# Nanobody variants against P30636

The target is the protein with UniProt accession P30636.

Target sequence: MSKKLKPFEILEDSCASVCIWLNGEPTAISNRAENLWNKAKYRVATDGAVNEILKRKSFVEWPHIICGDFDSINKQIDTKNAKVVHLPDQDYTDLSKSVQWCLEQKTLTSWEFENIVVLGGLNGRFDHTMSTLSSLIRFVDSQTPVIVLDSRNLVLAVPTGDSNLDVNLEMTTKMCGIIPIVQKETIVSSIGLKYEMENLALEFGKLISTSNEVTTSQVFLKSSSSLIFSIELENWVYKLDSL

Starting nanobody, numbered sequentially rather than by an antibody scheme: EVQLVESGGGLVQPGRSLTLSCAASGFTFSSYYYGWYRQAPGKQRELVAAIYEKGGMWEDSVRGRFTISRDNAKNSIYLQMNSLRPEDTALYYCARYTTPSFQSKGFDYWGQGTQVTVSS

All structures and binding outcomes here are computed predictions, not measurements.

## CDR2 along the target's strands

Q: What follows from the binder changes Met57His and Glu59Met in CDR2?

A: Predicted affinity is far lower, so the starting design remains the parent, the best design so far. In the parent, both residues rest against target Tyr195, and Glu59 forms a salt bridge with target Lys194. The new design cannot be placed reliably on the target. Losing a hydrophobic side chain and a charge pair may explain this, but neither change is tested alone.

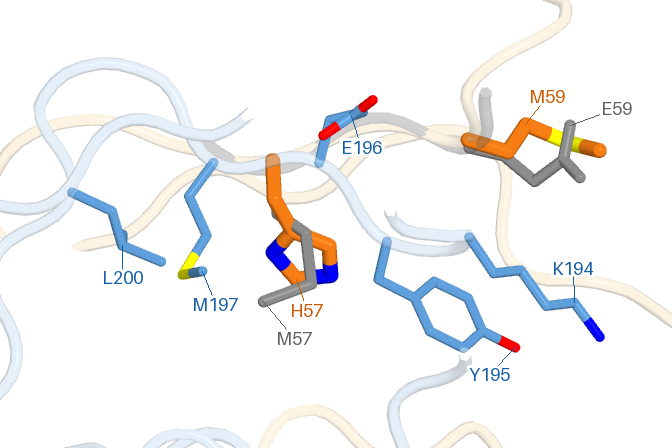
Met57His and Glu59Met near target Lys194 and Tyr195, with old side chains gray, new ones orange and target residues blue. Each close-up shows one of several predicted models, with close polar atoms joined by dashes; the discussion ignores those that don't recur across predictions.

Q: How does Lys54His, also in CDR2, fare?

A: It has lower predicted affinity and is dropped. Lys54 makes a salt bridge with target Glu185 and a backbone hydrogen bond with target Ala201, whereas His54 only grazes them. Shorter and mostly uncharged, histidine is probably a poorer partner for the glutamate.

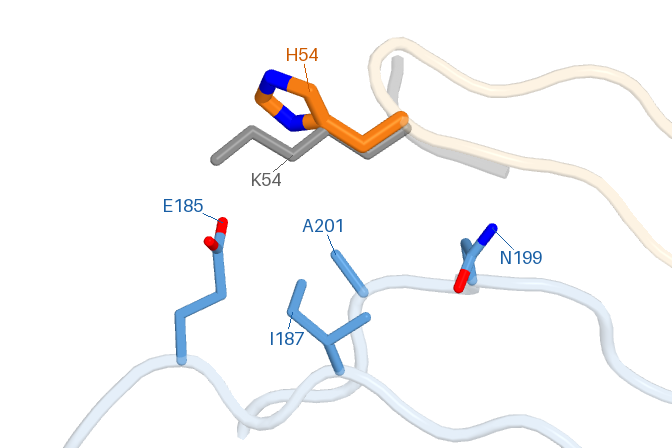
Lys54His beside target Glu185, Asn199 and Ala201.

## CDR2 and CDR3 near target Tyr195 and Lys206

Q: What happens with Glu59Ile in CDR2 and Pro100Gly in CDR3?

A: Predicted affinity is higher, and this design becomes the parent. Ile59 gives up the salt bridge but lies against target Lys194 and Tyr195. Pro100 hardly reaches the target, while Gly100 forms a backbone hydrogen bond with target Lys206, and binder Ser101 gains a hydrogen bond to target Thr210. Glycine may free the loop to settle, though either change could supply the gain.

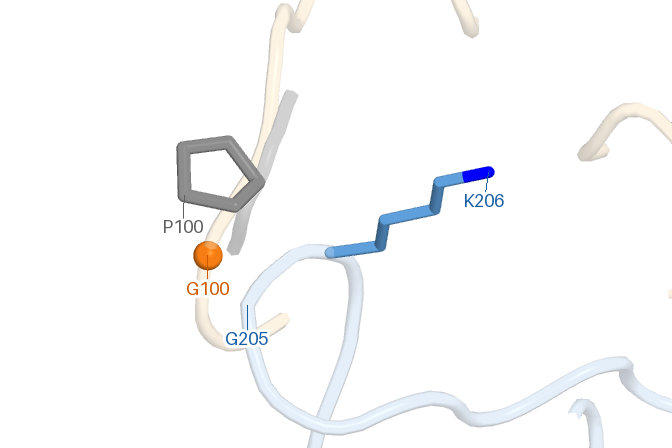
Pro100Gly beside target Gly205 and Lys206.

Q: What is the effect of Met57Ala with Ile59Tyr in CDR2?

A: Predicted affinity is much lower, and the parent stays. Its Met57 touches target Tyr195 and Met197, and its Ile59 touches target Lys194 and Tyr195. No dependable model of the new complex emerges. Alanine may leave a hydrophobic patch uncovered, or tyrosine may crowd it.

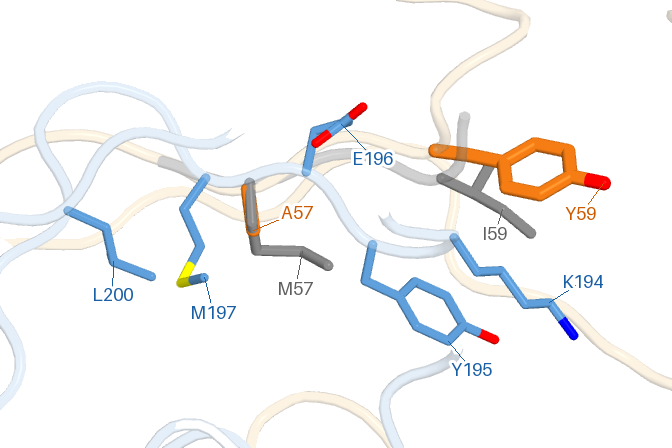
Met57Ala and Ile59Tyr near target Lys194, Tyr195 and Met197.

Q: How does Gly100Thr in CDR3 compare with the parent?

A: Its predicted affinity is lower, so Gly100 is kept. Thr100 contacts target Lys206 and Leu207 and hydrogen-bonds to the target backbone at Lys206 and Ile208. Elsewhere, however, binder Ile59, Arg63 and Ser101 lose interactions with target Tyr195, Glu196 and Thr210, respectively. Threonine, like proline, restricts the backbone more than glycine does, which may cost more than the local contacts return.

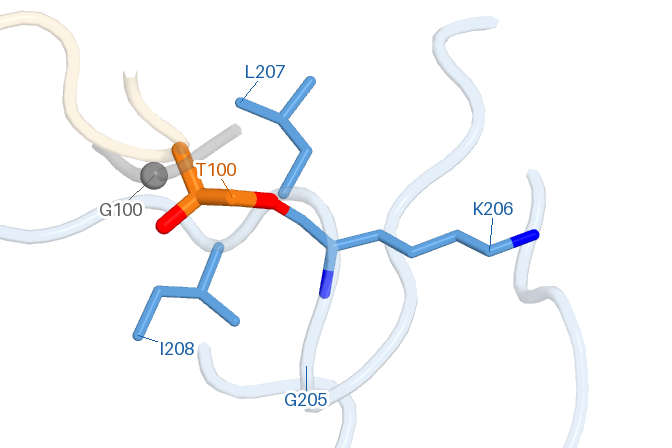
Gly100Thr beside target Lys206, Leu207 and Ile208.

Q: What do Met57Leu and Trp58Tyr do together in CDR2?

A: They give higher predicted affinity, and both are carried forward. Leu57 stays against target Tyr195 and trades target Met197 for Leu200, remaining in hydrophobic company. Tyr58 keeps the backbone hydrogen bond to target Glu196 and the packing against Glu198. Several contacts disappear, including binder Gly100's bond to target Lys206, so the contacts do not readily explain the gain.

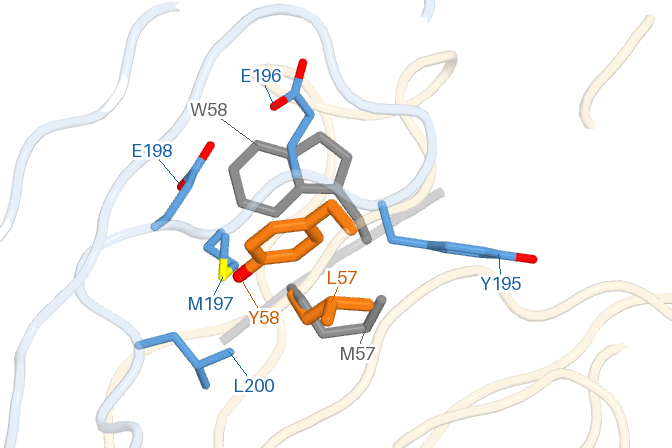
Met57Leu and Trp58Tyr near target Tyr195, Glu196, Glu198 and Leu200.

Q: What comes of Ile59Trp in CDR2 with Ser101Gln in CDR3?

A: Predicted affinity is lower, and neither change is kept. Trp59 lies against target Lys194, as isoleucine does. Gln101 reaches target Thr210 with a hydrogen bond, where the parent's serine only skims the surface. Contacts are also added elsewhere, leaving the decline unexplained.

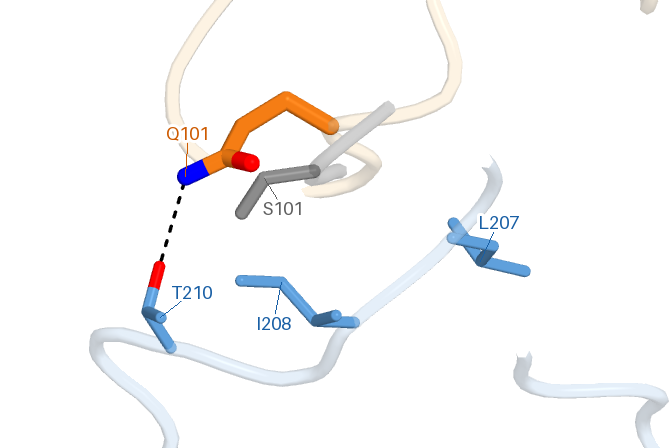
Ser101Gln beside target Leu207, Ile208 and Thr210.

## Around target Glu198 and the Leu207 strand

Q: How does a design with Gly56Leu in CDR2 and Gln103Ile in CDR3 perform?

A: It has higher predicted affinity and becomes the parent. Leu56 retains the backbone hydrogen bond to target Glu198 and adds packing there. Gln103 scarcely meets the target, but Ile103 nestles against target Met197, Leu200, Leu207 and Ser209. Both it and binder Ser101 now form backbone hydrogen bonds with target Ile208. A branched hydrocarbon plausibly suits this largely nonpolar patch and anchors CDR3 along the strand, although the two changes are not separated here.

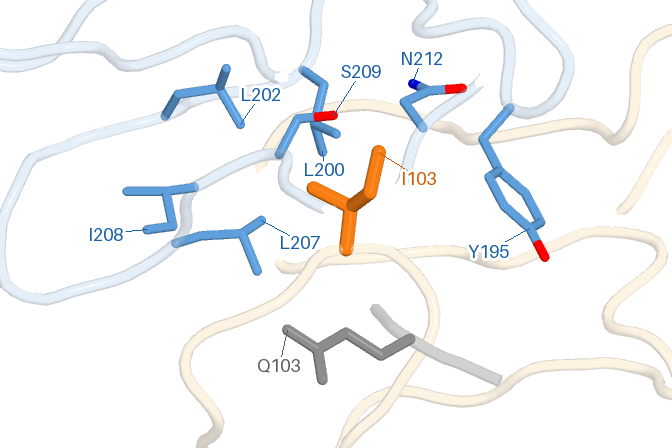
Gln103Ile near target Leu200, Leu207, Ile208 and Ser209, with the old binder laid onto the new pose.

Q: What does Leu56Gln do in CDR2?

A: Predicted affinity is about the same, and Leu56 stays. Gln56 loses the packing against target Glu198 but preserves the backbone hydrogen bond, suggesting that leucine's side-chain contact is dispensable.

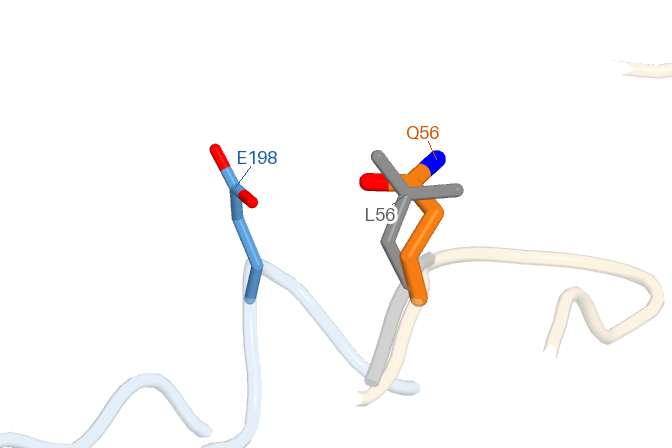
Leu56Gln beside target Glu198.

Q: What results from Ser101Lys and Ile103Ser in CDR3?

A: The pair yields lower predicted affinity and is set aside. Both backbone hydrogen bonds to target Ile208 vanish. Lys101 merely brushes the target, and Ser103 makes no lasting contact. Small, polar serine probably cannot cover the patch that isoleucine occupies, though the lysine may share the blame.

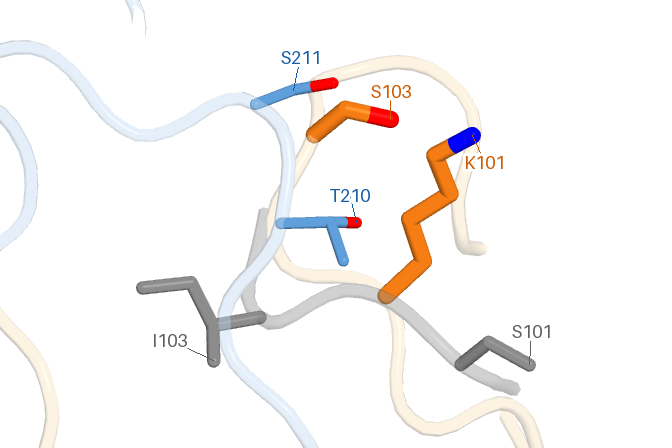
Ser101Lys and Ile103Ser near target Thr210 and Ser211, with the old binder laid onto the new pose.

Q: How does the binder respond to Ser101Phe alone?

A: Predicted affinity is essentially unchanged, so Ser101 remains. Phe101 keeps the backbone bond to target Ile208 and adds packing against target Gly205 and Lys206, while binder Phe102 and Ile103 each lose some packing. These shifts may cancel.

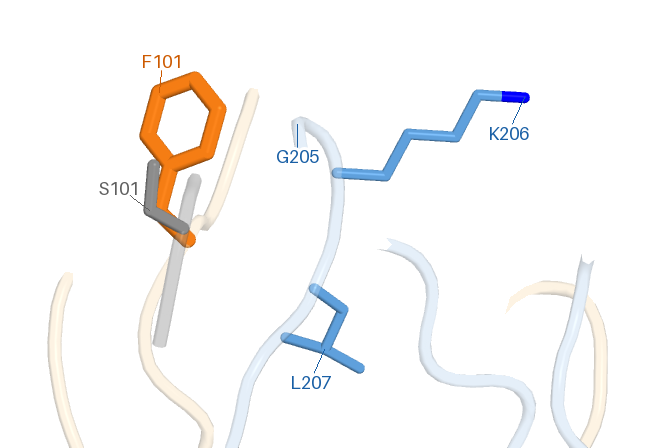
Ser101Phe beside target Gly205, Lys206 and Leu207.

Q: What about Leu56Lys in CDR2?

A: Predicted affinity again holds roughly level, and the parent is retained. Lys56 keeps the backbone bond to target Glu198, loses leucine's packing and forms no salt bridge despite the opposite charges. With leucine, glutamine and lysine performing alike, this position seems to act mainly through its backbone.

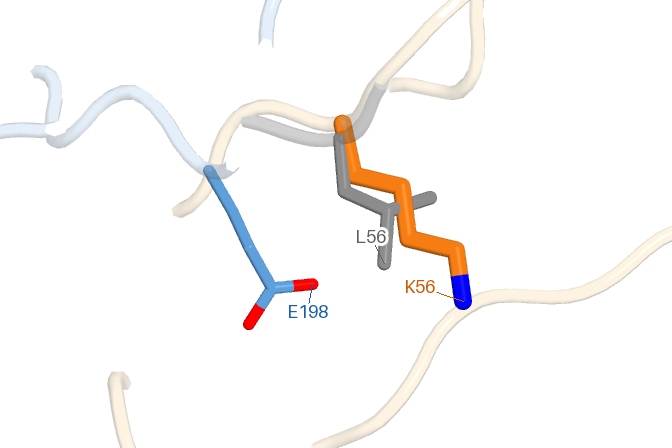
Leu56Lys beside target Glu198.

## The binder loops around target Tyr195

Q: What is the outcome of Leu57Met in CDR2 with Ser104Val in CDR3?

A: There is little difference in predicted affinity, and the parent stands. Both positions touch target Tyr195 before and after. Methionine and leucine are hydrophobic and similar in size, so either plausibly suits the aromatic ring.

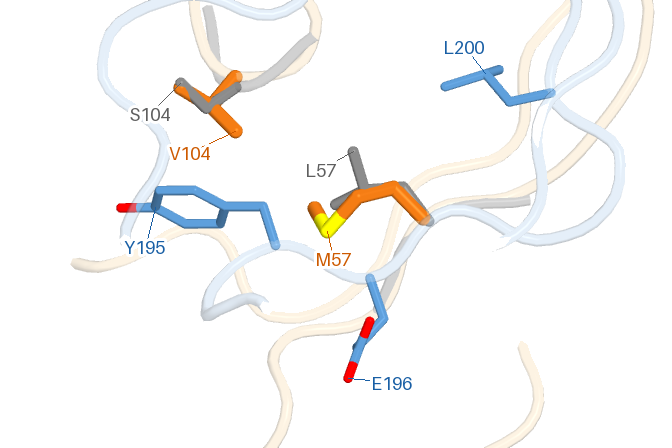
Leu57Met and Ser104Val near target Tyr195, Glu196 and Leu200.

Q: What happens when Ser104Val is paired with Phe102Val in CDR3?

A: Predicted affinity is slightly higher, and both changes are kept. Val104 lies against target Tyr195, as serine does, but offers a more hydrophobic surface. Phe102 rests on target Ile208 and Thr210, which Val102 only grazes, and binder Ile103 loses its packing against target Met197 and Leu200. The contacts do not account for the small gain, and neither change is isolated.

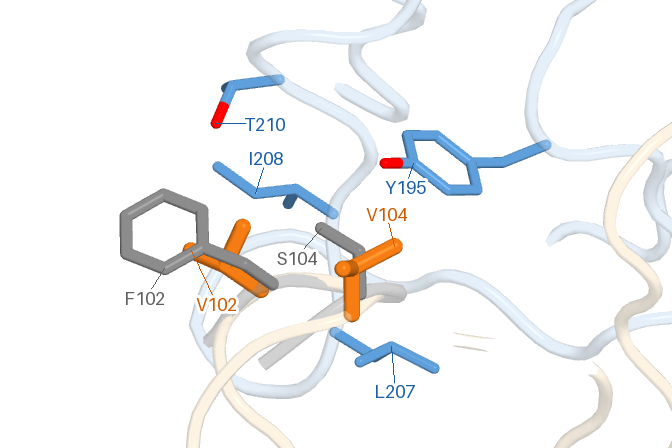
Phe102Val and Ser104Val near target Tyr195, Ile208 and Thr210.

## The whole interface

This last design is the best overall, with far higher predicted affinity than the start. It carries Gly56Leu, Met57Leu, Trp58Tyr, Glu59Ile, Pro100Gly, Phe102Val, Gln103Ile and Ser104Val.

Final sequence: EVQLVESGGGLVQPGRSLTLSCAASGFTFSSYYYGWYRQAPGKQRELVAAIYEKGLLYIDSVRGRFTISRDNAKNSIYLQMNSLRPEDTALYYCARYTTGSVIVKGFDYWGQGTQVTVSS

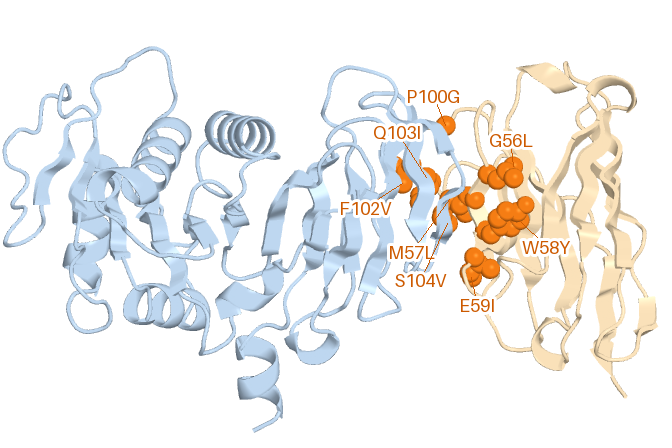
The final complex, with the target pale blue, the binder pale orange and side chains that differ from the start as orange spheres.

The predictions favor a binder that pairs its backbone with two stretches of the target. Binder residues 54, 56, 58 and 60 bond to target Ala201, Glu198, Glu196 and Lys194, respectively, while binder residues 101 and 103 bond to target Ile208. Positions 56 and 101 accept quite different side chains when those bonds survive.

They also favor medium-sized hydrophobic side chains on the binder: leucine or methionine at 57 against target Tyr195, isoleucine at 59 against target Lys194, and isoleucine at 103 against target Leu207. Tyrosine at 58 belongs to the favored set, and valines at 102 and 104 together add a little. These preferences all rest on paired changes. Charge pairs complete the interface, with binder Lys54 meeting target Glu185 and binder framework Arg63 meeting target Glu196 and Glu198.

Single changes argue against replacing the binder's Lys54 with histidine or its flexible Gly100 with threonine. Less certainly, the predictions disfavor histidine or alanine at 57, methionine or a large aromatic at 59, glutamine or lysine at 101, and serine at 103.